Client: My target is a DUF4183 domain-containing protein from Bacillales: MSKSHKCKECGHKDCKCKGKKGERGKRGHRGHQGPPGPPGPPGPVIIPTDQRYFYITTSDIQTPVAIPANQFTNDNGTLTTTFANLGQNSYSNLYINGILQEGSLYTLNVGTLTINLNSSTIYTGTPIILEIVAFSAQIIP

My starting minibinder is: GSKLIEEFRLSKDGYELIVKMYKDEDGRYTVTVEDEDNKRYVFKQKNISLLEAKKIIKVLKRLLQ

The predicted pose of the binder on its target:
Amino acid sequence: MSKSHKCKECGHKDCKCKGKKGERGKRGHRGHQGPPGPPGPPGPVIIPTDQRYFYITTSDIQTPVAIPANQFTNDNGTLTTTFANLGQNSYSNLYINGILQEGSLYTLNVGTLTINLNSSTIYTGTPIILEIVAFSAQIIP
Amino acid sequence: GSKLIEEFRLSKDGYELIVKMYKDEDGRYTVTVEDEDNKRYVFKQKNISLLEAKKIIKVLKRLLQ
Repeated sequence: MSKSHKCKECGHKDCKCKGKKGERGKRGHRGHQGPPGPPGPPGPVIIPTDQRYFYITTSDIQTPVAIPANQFTNDNGTLTTTFANLGQNSYSNLYINGILQEGSLYTLNVGTLTINLNSSTIYTGTPIILEIVAFSAQIIP
Repeated sequence: GSKLIEEFRLSKDGYELIVKMYKDEDGRYTVTVEDEDNKRYVFKQKNISLLEAKKIIKVLKRLLQ
């Protein structure tokens, strides 16, 4: 049934759009946390592992270009040797100047990111961010 | 409200799972995986682009086959 008092965005009974009752916070009680509750029931869970790699260009770069992994720093601010988590159960996101690039504009292997923005130039000072998300499924007892 | 774009079911280790993708009213996407027997979310990702949602769905189809 509808819970009209809380659904300005969804407009009626499908009022799960805010994750409400389990979520808390202020208006739009989006946060949901008191003390940790008991563990959930046994069953599968899906666990993402996120790895991010950061590089800021120091010169204008004509594409196509191959950028070695060791030009990137990881989330800890240390230099990368290879890109972790490449595999069948992963996907990548490439951001150039904050703009997500479709997969046809780059290729990725453990040691190299190759970018082709239709032969365009990446200008000095451009942040290049590569994110690799890998998934696993586990049974939680 | 949100519009269901894609839905499929899988059985994984004796559990029935439902994978869904929604287009939300703000034009962004949500992907969920639900365990029907225990009525809980196994996975939920909101506020993503269509491109990322499609990438996630592709991985989930391989992972949960």

Where does it sit?

Consultant: Its sheet meets target P41 to I46, and its helix covers target Q88 to N93 and F135 to A137. Structures and effects on binding alike are computational judgments from a model, not measurements.

Client: What about N38T+K54E+L63F? Binder N38 grazes target P41 and P42, K54 has no stable partner, and L63 lies against target F135, S136 and A137.

Consultant: This variant comes out behind in the prediction. F63 also reaches target I46 and N89, but the binder shifts, and its D13, L17 and V33 lose contacts. The larger ring may be responsible.

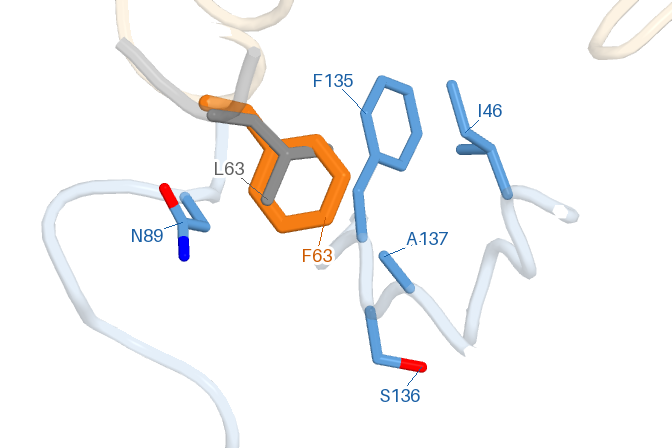
L63F, old side chain gray and new orange, with target I46, N89 and F135 to A137 in blue. Dashes in these pictures mark polar contacts in a single prediction; the text follows the consensus of the predictions, so the two can differ.

Client: And V42A alone? That strand valine rests on target V45 and I46.

Consultant: It comes out far ahead in the prediction and becomes the working design. The binder repositions, and A42 forms a backbone-to-backbone hydrogen bond with target I46. A smaller side chain probably lets the backbones approach.

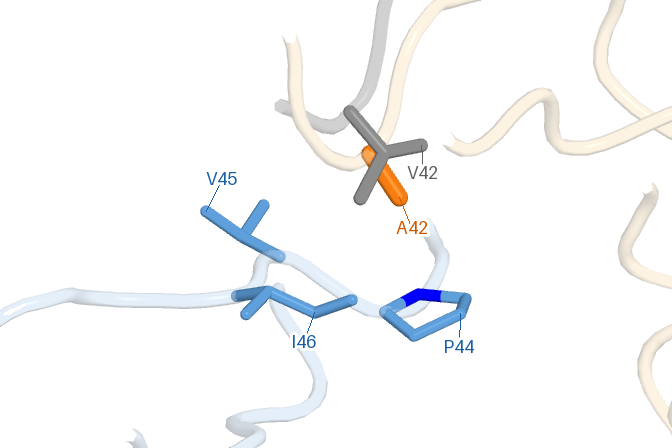
V42A beside target P44, V45 and I46.

Client: K12W+I56V+T59's original valine changed too, giving K12W+I56V+V59T? Binder K12 has no lasting contact. In the helix, I56 and V59 touch target Y91 and F135, with V59 also meeting target N89 and S90.

Consultant: The prediction puts it ahead, so all three carry forward. W12 covers target P44, A137 and I139, V56 keeps its partners, and T59 leaves target Y91. Burying that hydrophobic patch under tryptophan plausibly helps, though no substitution is isolated.

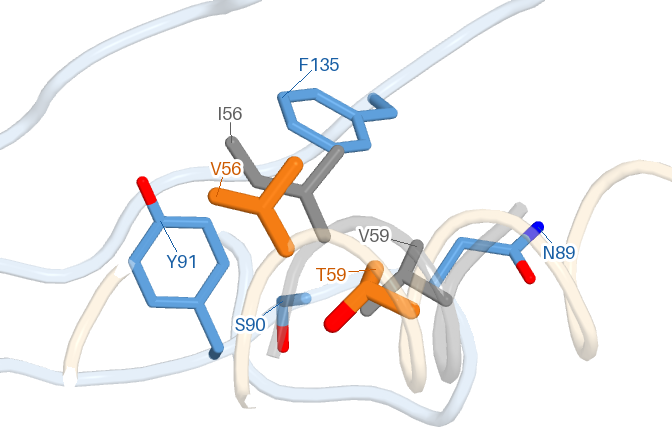
V59T and I56V with target N89, S90, Y91 and F135.

Client: L50K, at a helix position with no steady contact?

Consultant: It comes out level in the prediction and is not kept. Lysine finds no partner either.

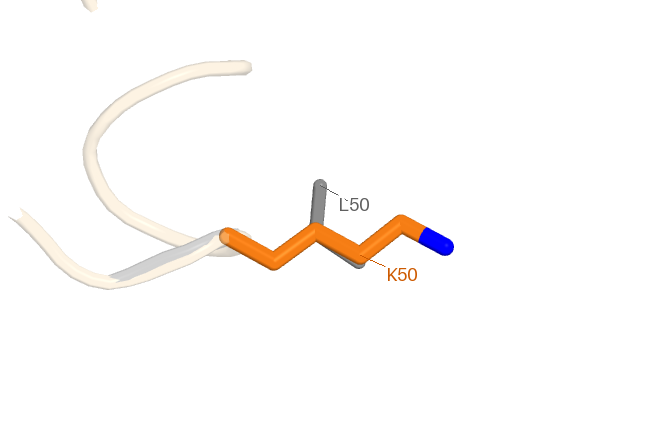
L50K, with the old binder overlaid on the new pose.

Client: W12K+K55Q+R62V? W12 covers its patch, K55 hydrogen-bonds to target N93 and the S92 backbone, and R62 to the backbone of target Q88 and S90.

Consultant: That falls far behind in the prediction. K12 leaves the patch, Q55 loses the bond to target N93, and V62 only rests against target Q88. Any of these losses could matter.

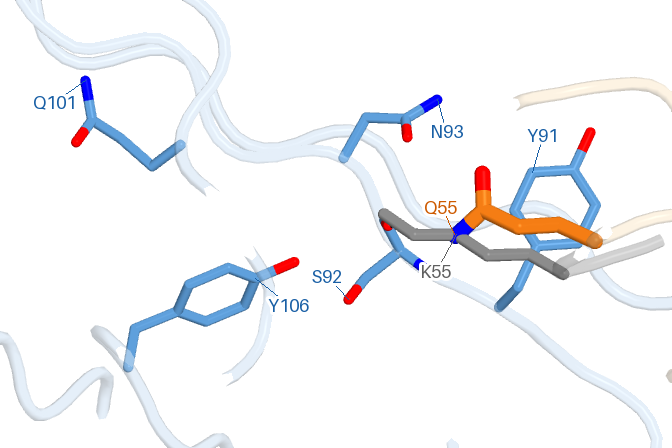
K55Q near target Y91, S92 and N93.

Client: E52L+K55M+T59W? Binder E52 hydrogen-bonds to target Y91 and N93, K55 to target S92 and N93, and T59 touches target N89, S90 and F135.

Consultant: It comes out far behind in the prediction, with no reliable placement from which to read contacts. Removing hydrogen-bonding groups while adding bulk may spoil the helix's fit.

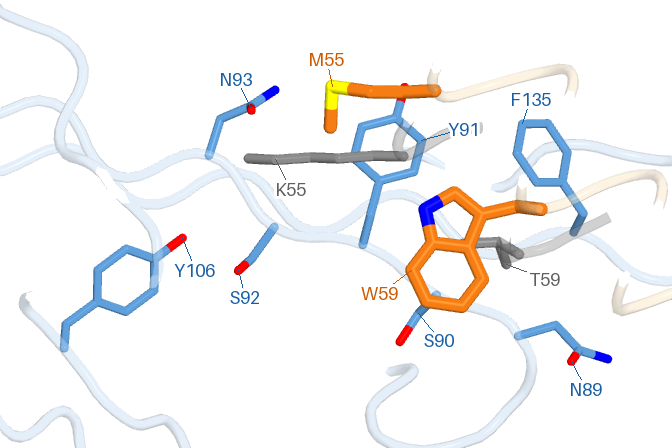
T59W and K55M with target N89 to N93 and F135.

Client: K20R+D26N+Q45K? Only binder Q45 reaches the target, brushing its Y91 and F135.

Consultant: This one comes out ahead in the prediction and becomes the working design. K45 skims target Y91, while R20 and N26 make no steady contact, so the contacts don't explain the gain.

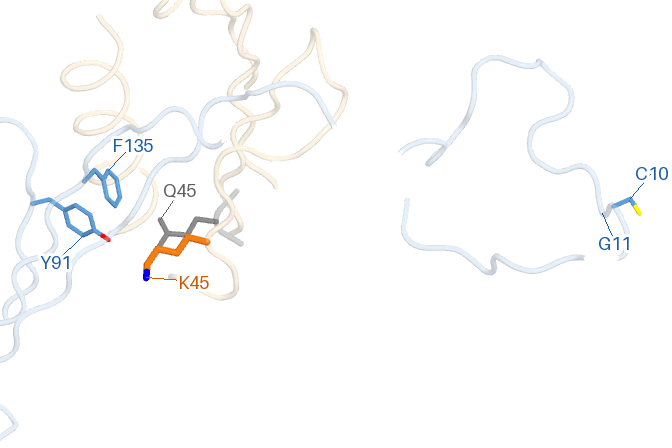
Q45K with target C10, G11, Y91 and F135.

Client: A42T+F43V+E52D? A42 has its backbone bond, F43 lies against target I46 and F135, and E52 bonds to target Y91 and N93.

Consultant: The prediction places it far behind. T42 loses the backbone bond, V43 trades target F135 for P48, and D52 bonds only to target N93. Threonine may crowd the strand, while the shortened side chains probably lack reach.

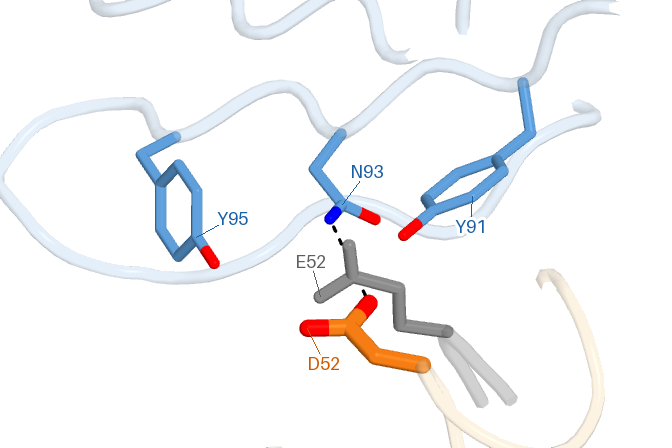
E52D beside target Y91, N93 and Y95.

Client: S2G+W12K+L51I? Binder S2 has no partner, W12 covers its patch, and L51 touches target L100.

Consultant: It comes out behind in the prediction. I51 adds target E102, but K12 gives up the patch, and binder D35 and A42 leave target P44. Losing tryptophan is the likeliest cause.

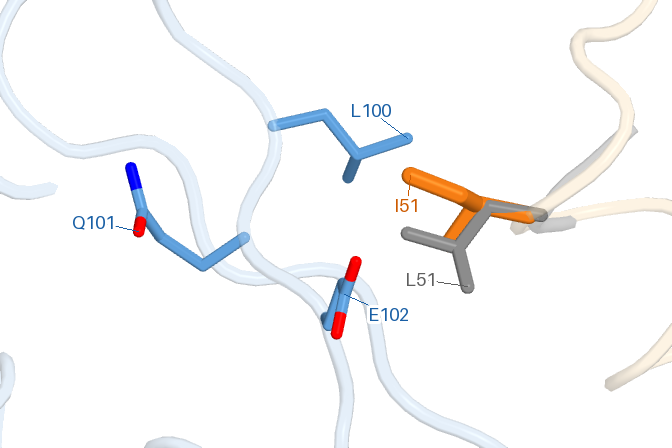
L51I with target L100, Q101 and E102.

Client: K55W+T59I+R62S? K55 bonds to target S92 and N93, T59 meets target N89 to Y91 and F135, and R62 bonds to target Q88 and S90.

Consultant: This lands far behind in the prediction. I59 keeps the same neighbours, but W55 merely leans on target Y91, S62 bonds to target N89 instead, and binder E52 loses target N93. The disrupted polar network probably accounts for it.

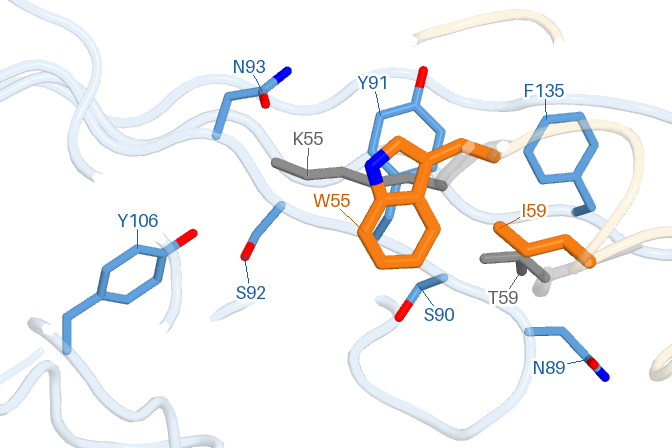
T59I and K55W against target N89 to N93 and F135.

Client: S11V+Y22F+L50K, all at positions without lasting target contact?

Consultant: The prediction is about unchanged, and the working design stays. The new residues don't engage the target either.

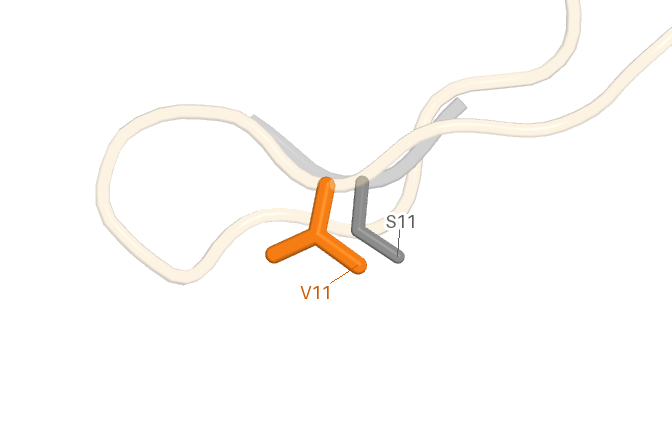
S11V, with no target residue near enough to draw.

Client: And V19I+K46E+I57V, likewise without contacts?

Consultant: Level in the prediction, and not kept. No contacts appear, which may be why even a charge reversal is tolerated.

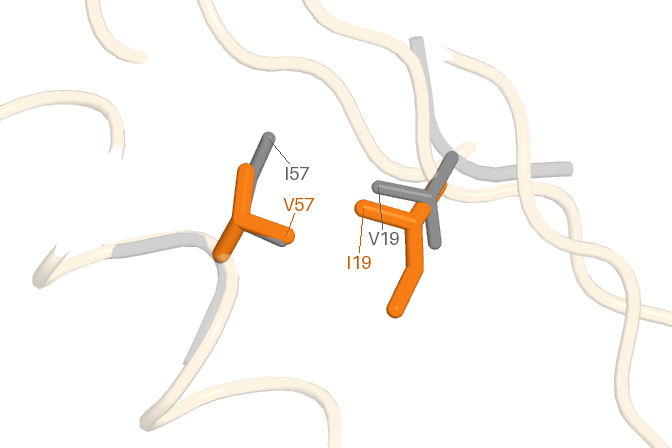
V19I and I57V, with no target residue close enough to show.

Client: V33I+A42V+T59V? V33 touches target I46, A42 bonds to that residue's backbone, and T59 meets target N89 to Y91 and F135.

Consultant: The variant comes out behind in the prediction. V59 keeps those neighbours, but I33 only grazes target I46 and V42 loses the backbone bond. As with threonine, a branched side chain at 42 seems to hold the backbones apart.

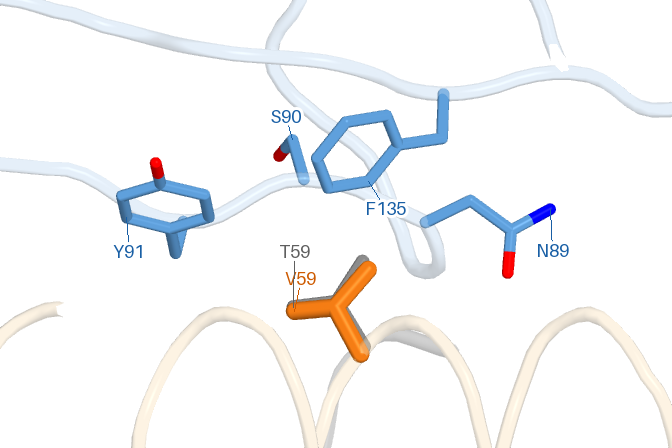
T59V among target N89, S90, Y91 and F135.

Client: G1S+V19I+N38T? Only binder loop residue N38 makes contact, touching target P41 and bonding to the P42 backbone.

Consultant: It comes out even in the prediction and is set aside. T38 just brushes target P41, suggesting the lost bond contributes little.

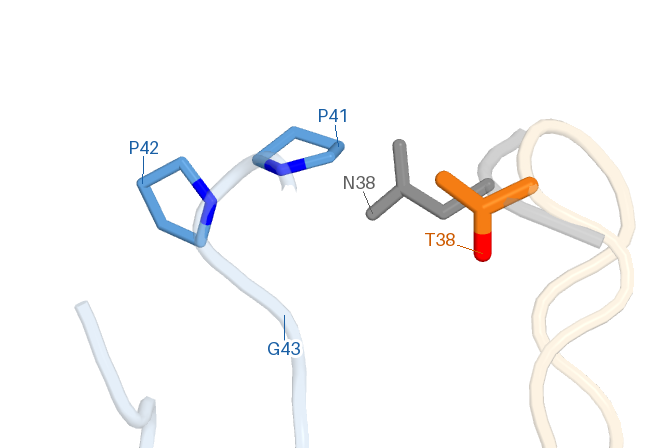
N38T near target P41, P42 and G43.

Client: V33E+D35E+R40L? In the binder's sheet, V33 touches target I46, D35 meets target P44, and R40 bonds to target P41's backbone.

Consultant: It drops far behind in the prediction, and the binder has no dependable placement. A charge beside hydrophobic target I46 could be costly, as could losing arginine's bond.

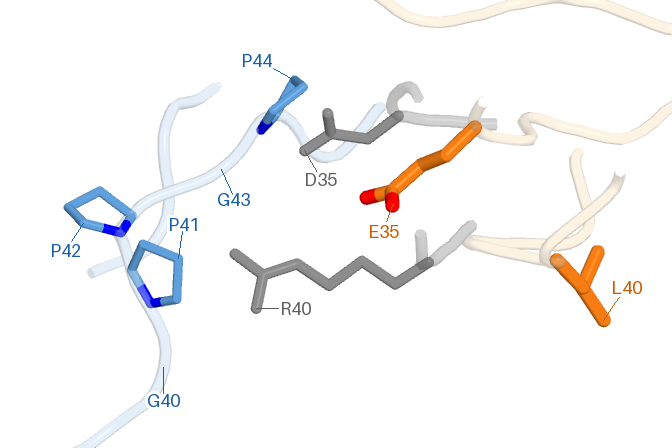
D35E and R40L overlaid on the earlier pose, with target G40 to P44.

Client: D13R+K45A+L63G? D13 and K45 skim target I139 and Y91 respectively, while L63 nestles among target I46, N89 and F135 to A137.

Consultant: The prediction has it behind. R13 and A45 lack steady contacts, and G63 scarcely reaches target N89. Glycine probably leaves a gap and may loosen the helix.

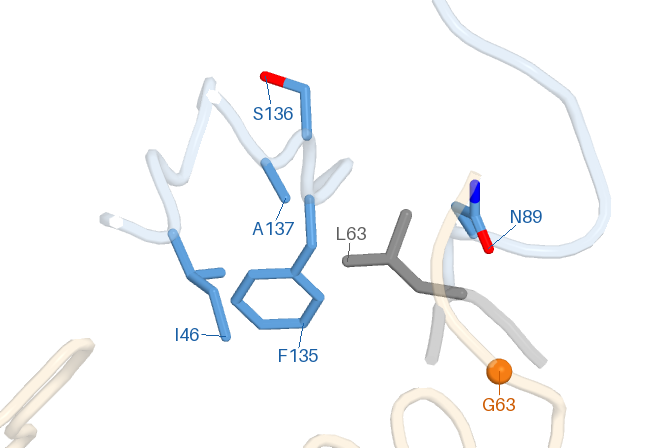
L63G with target I46, N89 and F135 to A137.

Client: What about N38T alone, where asparagine meets target P41 and P42?

Consultant: It comes out level in the prediction and is not adopted. The bond to target P42 disappears again, so it looks dispensable.

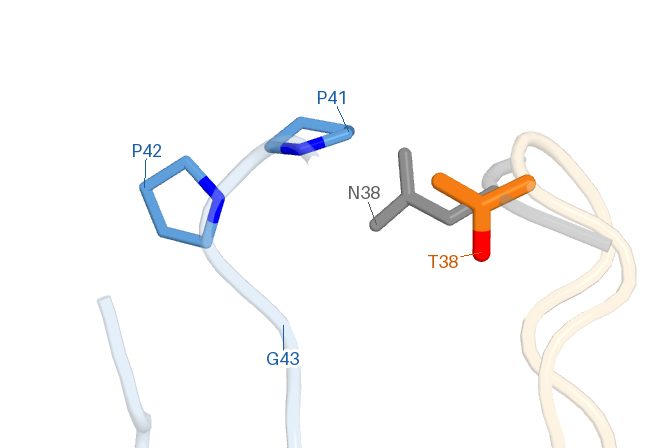
N38T beside target P41, P42 and G43.

Client: Which design is best overall?

Consultant: The one carrying K12W+K20R+D26N+V42A+Q45K+I56V+V59T, which comes out far ahead of the start in the prediction, with a confidently modelled interface: GSKLIEEFRLSWDGYELIVRMYKDENGRYTVTVEDEDNKRYAFKKKNISLLEAKKVIKTLKRLLQ

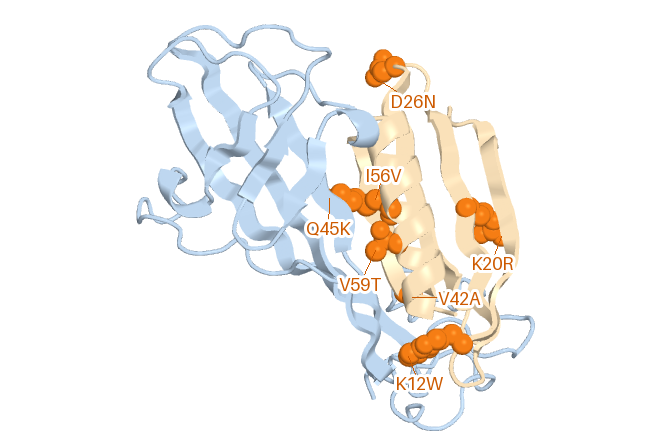
The final complex, target pale blue and binder pale orange, with substituted side chains as orange spheres.

Client: So what does this target want from a binder?

Consultant: Most clearly, the predictions favor a small residue at binder position 42, where alanine permits a backbone bond with target I46. The other preferences are inferred from combined substitutions. They favor hydrophobic cover: W12 over target P44, A137 and I139, and V33, F43 and L63 around target I46 and F135. On the helix, they favor long polar side chains, E52, K55 and R62, hydrogen-bonding along target Q88 to N93.

Avoid branching at binder position 42, charge at 33, lysine at 12, glycine or phenylalanine at 63, and shorter or hydrophobic replacements for those polar helix residues.